# Antibody variants against MsrB

The target is peptide methionine sulfoxide reductase MsrB: MEKIQKSDEEWKKILTPEQYRITRKRGTEAPFTGKYNRHKEKGVYRCASCGLELFGSETKFDSGSGWPSFWAPVKPENIQTEIDNSLSMERIEARCPRCGAHLGHVFDDGPPPSGKRYCINSAALDFKKKESPRHSP

The starting antibody Fv is: VH: EVQLVQSGAEVKKPGSSVKVSCKASGYTFNSYSISWVRQAPGQGLEWMGEIIPGFDMIYYAQKFQGRVTITADESTSTAYMELSSLRSEDTAVYYCARKEEGYGRELAYWGQGTLVTVSS VL: NFMLTQPHSVSESPGKTVTISCTRSSGSIGRSTVQWYQQRPGSAPTTVIYRNTNRPSGVPDRFSGSIDSSSNSASLTISGLKTEDEADYYCQSYDKIRQEDVFGGGTKLTVL

All structures and binding effects described here are computed, not measured.

## CDR-H2 and the surrounding loops

The first design combines H:Met57Leu, L:Tyr94Leu and L:Ile97Leu (H: and L: mark the heavy and light chains, each numbered sequentially; target residues have no prefix). H:Met57 rests against Ala72, Pro73 and Pro76. L:Tyr94 touches Asp108 and hydrogen-bonds to Lys116, while L:Ile97 lies along Thr81 to Ile83 and Ile92. The design scores far below the start, which remains the incumbent. No reliable binding pose emerges, so contacts cannot identify the cause.

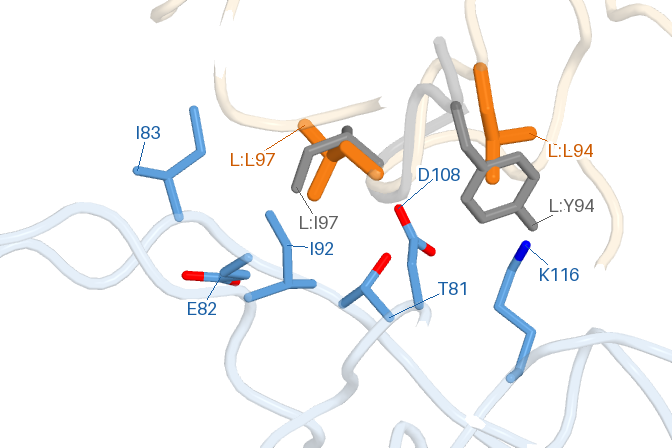
L:Ile97Leu and L:Tyr94Leu near Thr81, Ile83, Asp108 and Lys116, with old side chains gray, new ones orange and target residues blue. These views use one predicted model apiece and draw its polar contacts as dashes; the description keeps to bonds found in a majority of the models.

Next, H:Met57Leu comes with H:Ser31Val and H:Gly102Asn, at two positions that only graze the target loop around Pro112. Binding is predicted to be much weaker, and the antibody's placement is again uncertain. Both designs share H:Met57Leu, but neither isolates it.

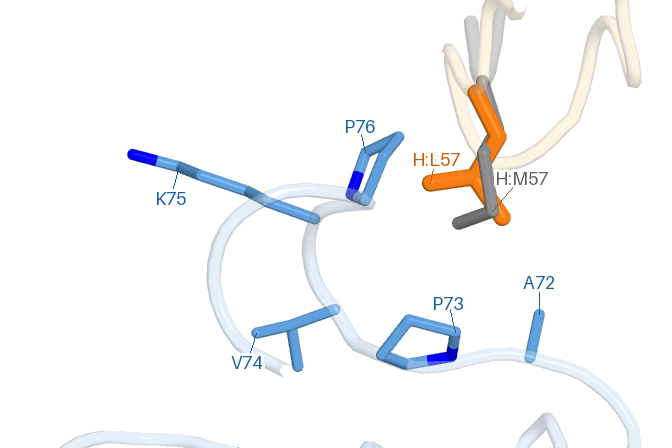
H:Met57Leu laid onto the incumbent's pose beside Ala72 to Pro76.

H:Met57Ile alone puts a branched side chain where methionine meets Ala72, Pro73 and Pro76. It scores level with the incumbent and is not kept. Isoleucine retains only Pro76, suggesting that the other contacts contribute little.

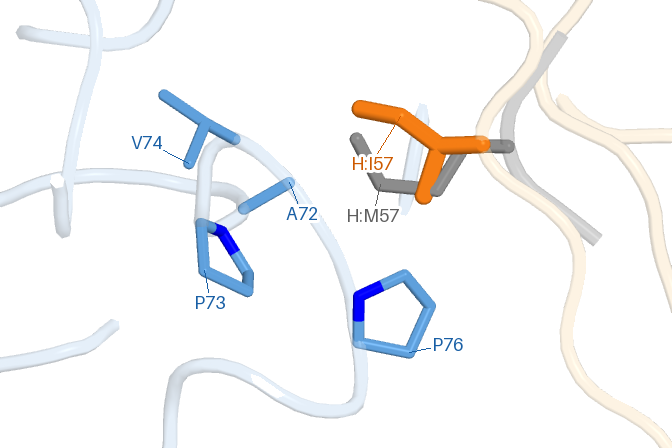
H:Met57Ile beside Ala72, Pro73 and Pro76.

H:Ser31Asn, H:Tyr32Phe and H:Gly104Ala all face the target's proline-rich loop. The serine brushes it, the tyrosine leans on Pro112, and the glycine shares a backbone hydrogen bond with Gly110. Together they are expected to hurt badly, and no dependable pose results. Glycine permits backbone shapes that alanine resists, a possible but unisolated cause.

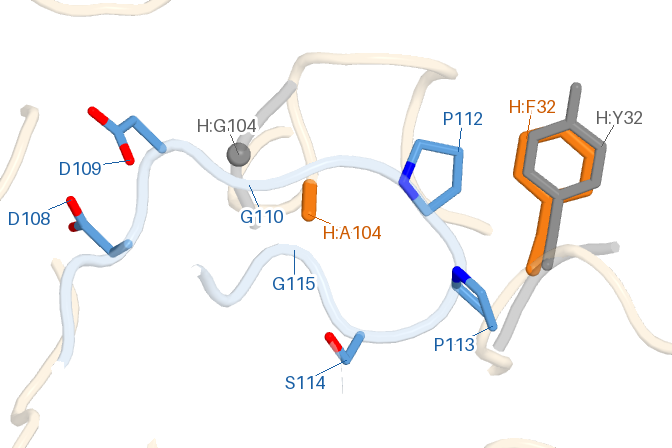
H:Gly104Ala and H:Tyr32Phe near Gly110, Pro112 and Pro113.

Another design joins H:Phe55Leu, L:Ser28His and L:Ser32Lys. H:Phe55 contacts Glu58 and Trp71, the L:Ser28 backbone hydrogen-bonds to Glu90, and L:Ser32 skims Asp108. It scores far below the incumbent and cannot be placed with confidence. Lost aromatic packing or crowding by the larger light-chain residues could be responsible.

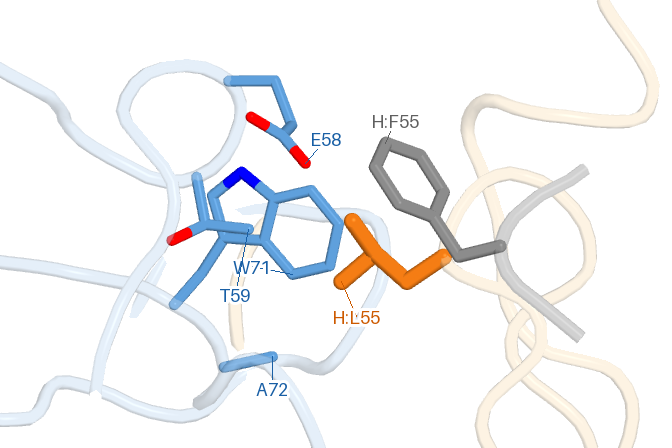
H:Phe55Leu laid onto the incumbent's pose near Glu58 and Trp71.

## CDR-L3 and CDR-H3

H:Lys99Leu, L:Tyr94Leu and L:Lys96Leu come next. H:Lys99 touches Pro112, Ser114 and Gly115, and L:Tyr94 meets Asp108 and Lys116. L:Lys96 lies against Ile92, Phe107 and Asp108, hydrogen-bonding to the Val106 backbone. This design is predicted to bind much more tightly and becomes the incumbent.

L:Leu96 nestles against Ile92, Val106 and Phe107, keeping a backbone hydrogen bond to Thr81. H:Leu99 touches Ser114, and L:Leu94 keeps both neighbours without the bond to Lys116. Burying a lysine costs it favourable interactions with water, so leucine plausibly suits the hydrophobic patch better, though credit belongs to the three replacements together.

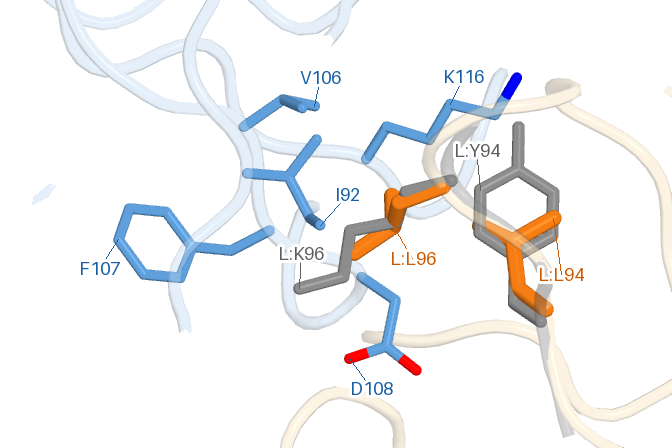
L:Lys96Leu and L:Tyr94Leu among Ile92, Val106, Phe107, Asp108 and Lys116.

H:Arg105Ser removes an arginine that hydrogen-bonds to the Ser114 backbone and touches Gly115, close to the similarly charged Lys116. Predicted binding is about unchanged, and the incumbent stays. Serine scarcely reaches Asp108, and L:Gln99 loses its bond to Tyr118. Relief from charge repulsion may offset the lost contacts.

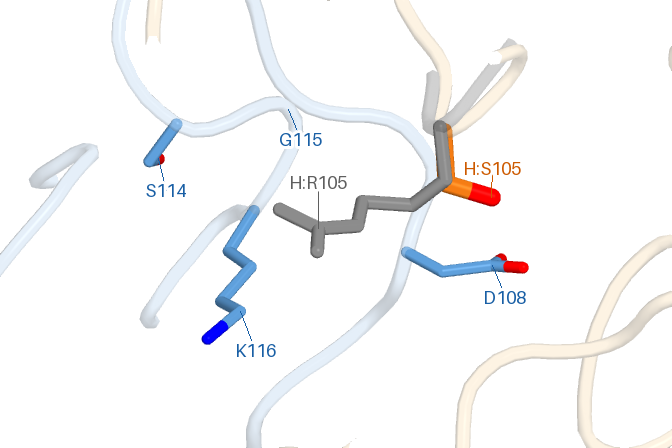
H:Arg105Ser near Asp108, Ser114, Gly115 and Lys116.

H:Ser31Lys, H:Arg105Gln and L:Leu96His alter the serine near Pro112, that same arginine, and the leucine on the hydrophobic patch. The modelled interface deteriorates. The lysine remains peripheral, while glutamine bonds to the Ser114 and Gly115 backbones. Histidine keeps the patch contacts and adds Asp108, but L:Leu94 loses Asp108 and H:Phe55 loses Glu58. A polar ring on a nonpolar surface is one possible explanation.

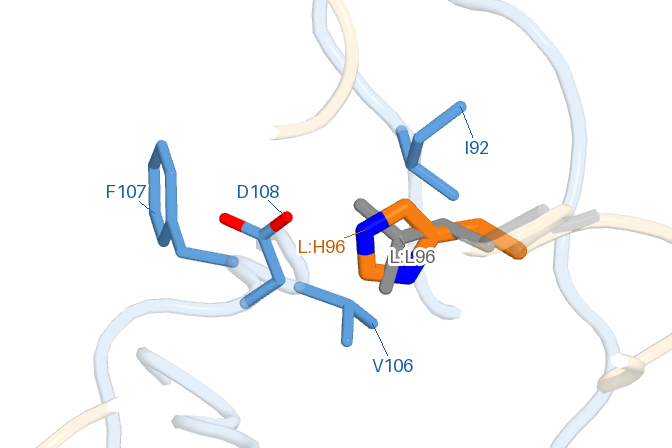
L:Leu96His against Ile92, Val106, Phe107 and Asp108.

L:Ile97Leu now appears alone. The isoleucine contacts Thr81, Glu82, Ile83 and Ile92, with a backbone hydrogen bond to Thr81. The design scores above the incumbent and replaces it. Leucine keeps all of these except Ile92. Nearby, L:Leu96 gains Asp108 but loses its bond to Thr81, and L:Gln99 settles against Lys116. Moving the side-chain branch outward may let the loop seat better. Notice that this replacement was also in the first design: a poor combination can conceal a useful member.

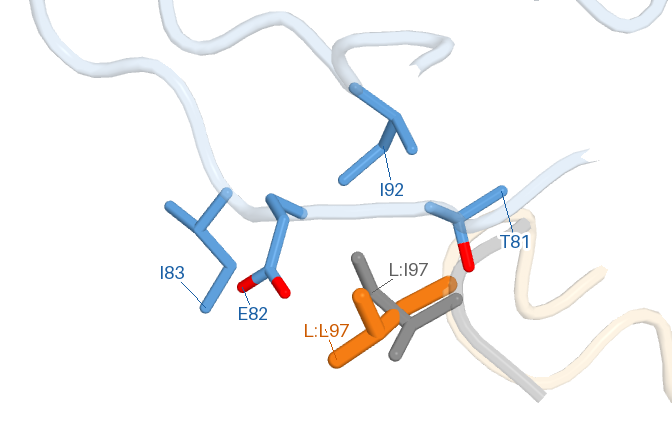
L:Ile97Leu beside Thr81, Glu82, Ile83 and Ile92.

The next design carries H:Ser33Ala, H:Glu100Gly and L:Gln99Met. The serine bonds backbone to backbone with Pro113, the glutamate grazes Pro112, and the glutamine hydrogen-bonds to Lys116 and Tyr118. It scores about the same and is set aside. Alanine preserves the backbone bond, and glycine stays marginal. Methionine touches Val106 and Lys116, perhaps trading hydrogen bonds for comparable packing.

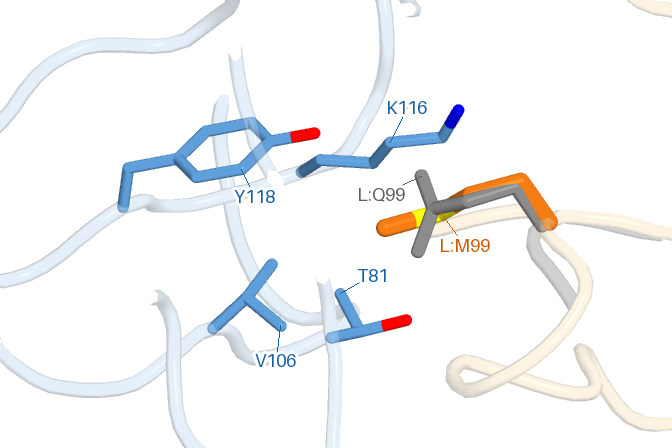
L:Gln99Met near Val106, Lys116 and Tyr118.

L:Leu96Phe enlarges the residue facing Ile92, Val106, Phe107 and Asp108. It is predicted to bind far more weakly. The ring keeps those neighbours and its backbone bonds to Thr81, but L:Leu97 and L:Ser28 lose their backbone bonds to Thr81 and Glu90. Despite some new contacts elsewhere, the bulkier ring seems to displace the light-chain loops, suggesting that shape matters alongside hydrophobicity.

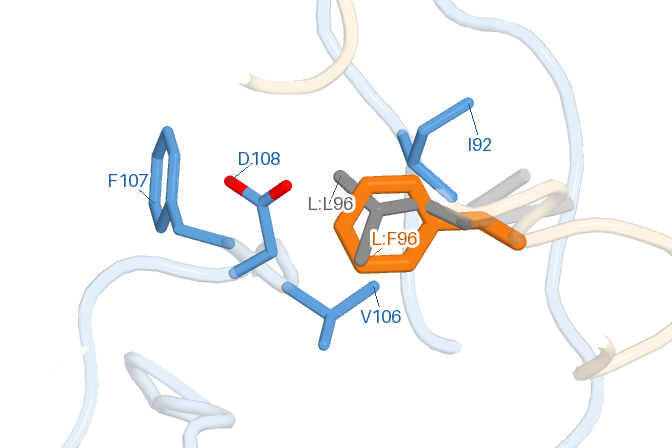
L:Leu96Phe against Ile92, Val106, Phe107 and Asp108.

## CDR-L1 and CDR-H1

L:Arg31Ser shortens a side chain that rests on Ile92 in the incumbent. The expected effect is neutral, so arginine stays. Serine touches Glu90, and L:Arg24 forms a salt bridge with that glutamate, possibly compensating.

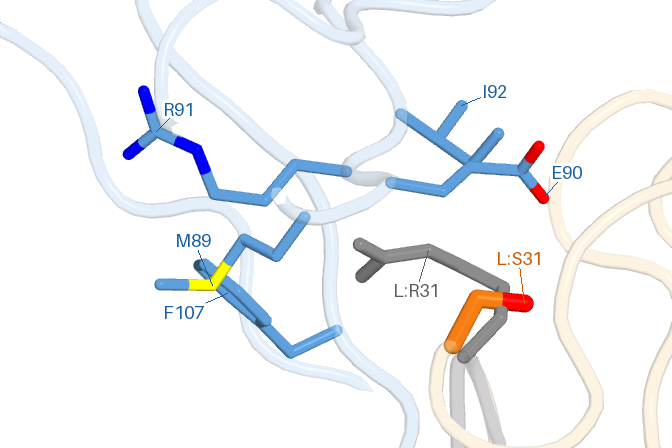
L:Arg31Ser near Glu90, Arg91 and Ile92.

H:Tyr32Thr removes the ring lying against Pro112. The design ties with the incumbent and is not adopted. Threonine makes only glancing contact with Pro112 and Pro113, so the ring appears dispensable.

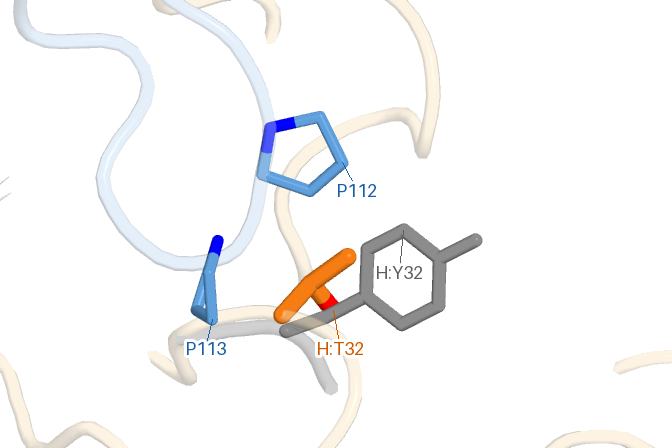
H:Tyr32Thr beside Pro112 and Pro113.

H:Ser31Gly strips the adjacent side chain, which hardly reaches those two prolines. Predicted binding holds steady, and serine is retained. Glycine is just as marginal, consistent with a position that contributes little.

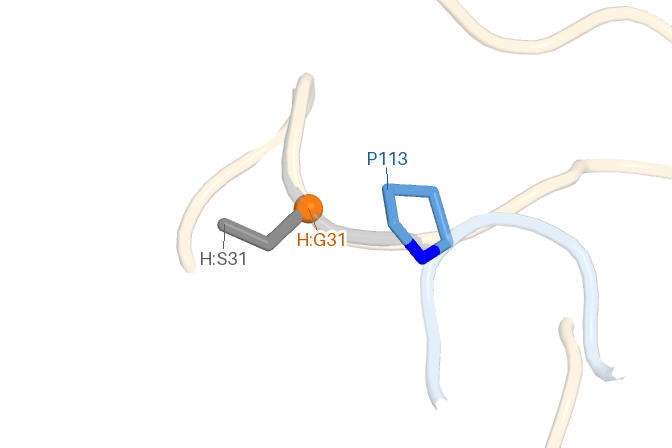
H:Ser31Gly beside Pro113.

L:Arg31Tyr puts an aromatic ring where arginine meets Ile92. This is expected to hurt. Tyrosine hydrogen-bonds to Asn85 and contacts Glu90, Arg91 and Ile92, while L:Ser28 bonds to Glu90 through its side chain instead of its backbone. These richer contacts do not readily explain the decline, although a shifted loop might.

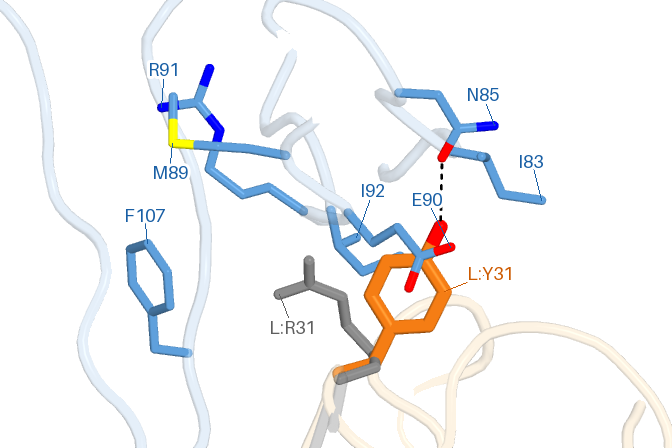
L:Arg31Tyr among Asn85, Glu90, Arg91 and Ile92.

## Around Pro76 and the proline-rich loop

H:Tyr59Trp widens the ring that sits on Pro76. It scores on a par with the incumbent, which stays. Tryptophan still meets Pro76, while H:Met57 moves from Pro76 to Trp71, so packing seems merely redistributed.

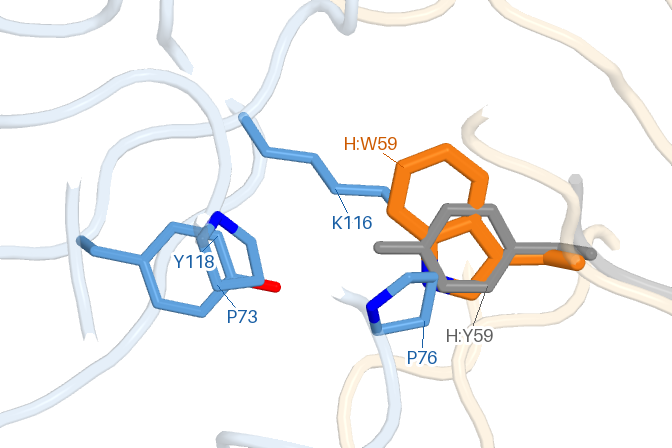
H:Tyr59Trp with Pro73, Pro76, Lys116 and Tyr118.

H:Met57Leu, H:Tyr103Trp and L:Gln99Leu change the methionine on Pro76, the tyrosine along Asp109 to Pro111, and the glutamine bonded to Lys116 and Tyr118. The modelled interface is about as good as before, and none is kept. H:Leu57 adds Lys75 and H:Trp103 adds Phe61, whereas L:Leu99 nearly loses touch with both partners. Gains and losses may cancel.

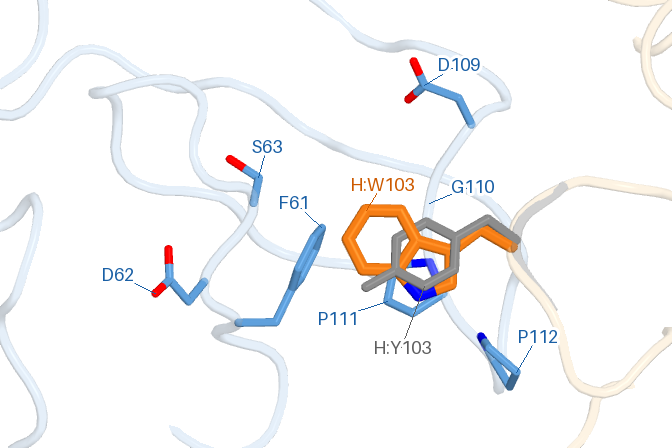
H:Tyr103Trp near Phe61, Asp109, Gly110 and Pro111.

## The whole interface

The best design carries H:Lys99Leu, L:Tyr94Leu, L:Lys96Leu and L:Ile97Leu. It has a confidently modelled interface and is predicted to bind far more tightly than the start.

Its sequence is: VH: EVQLVQSGAEVKKPGSSVKVSCKASGYTFNSYSISWVRQAPGQGLEWMGEIIPGFDMIYYAQKFQGRVTITADESTSTAYMELSSLRSEDTAVYYCARLEEGYGRELAYWGQGTLVTVSS VL: NFMLTQPHSVSESPGKTVTISCTRSSGSIGRSTVQWYQQRPGSAPTTVIYRNTNRPSGVPDRFSGSIDSSSNSASLTISGLKTEDEADYYCQSLDLLRQEDVFGGGTKLTVL

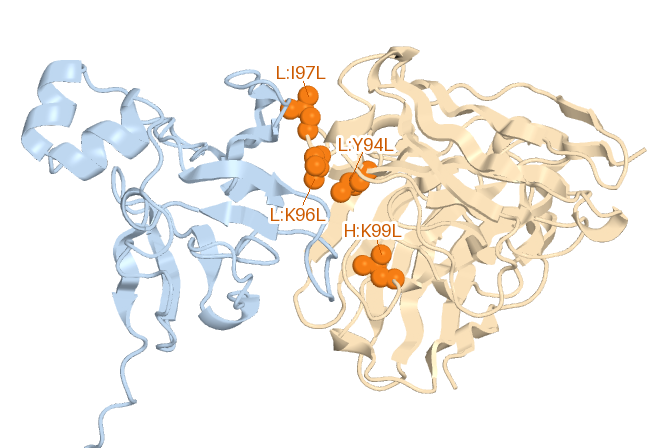
The final complex, with MsrB pale blue, the antibody pale orange and side chains that differ from the start as orange spheres.

The predictions favor medium-sized aliphatic side chains in CDR-L3: L:Leu96 on the Ile92, Val106 and Phe107 patch, and L:Leu97 along Thr81 to Ile83. L:Leu94 and H:Leu99 accompany them, although their separate contributions are unknown.

Around this core, the favored design holds the proline-rich loop through backbone hydrogen bonds from H:Ser33 and H:Gly104 and an aromatic ring at H:Tyr103. H:Ile52 and H:Phe55 cover Trp71, while L:Ser28 and L:Thr33 bond to Glu90 and Asp108. The predictions tolerate some variation at H:Ser31, H:Tyr32, H:Met57, H:Tyr59, H:Arg105 and L:Gln99, without clear gain.

They disfavor phenylalanine in place of L:Leu96, probably charged or polar residues there too, and tyrosine in place of L:Arg31. H:Gly104, H:Phe55 and L:Ser28 are safest left alone, though that evidence comes only from combined replacements. Overall, the predictions reward side chains that fit the surface more than ones that simply add contacts.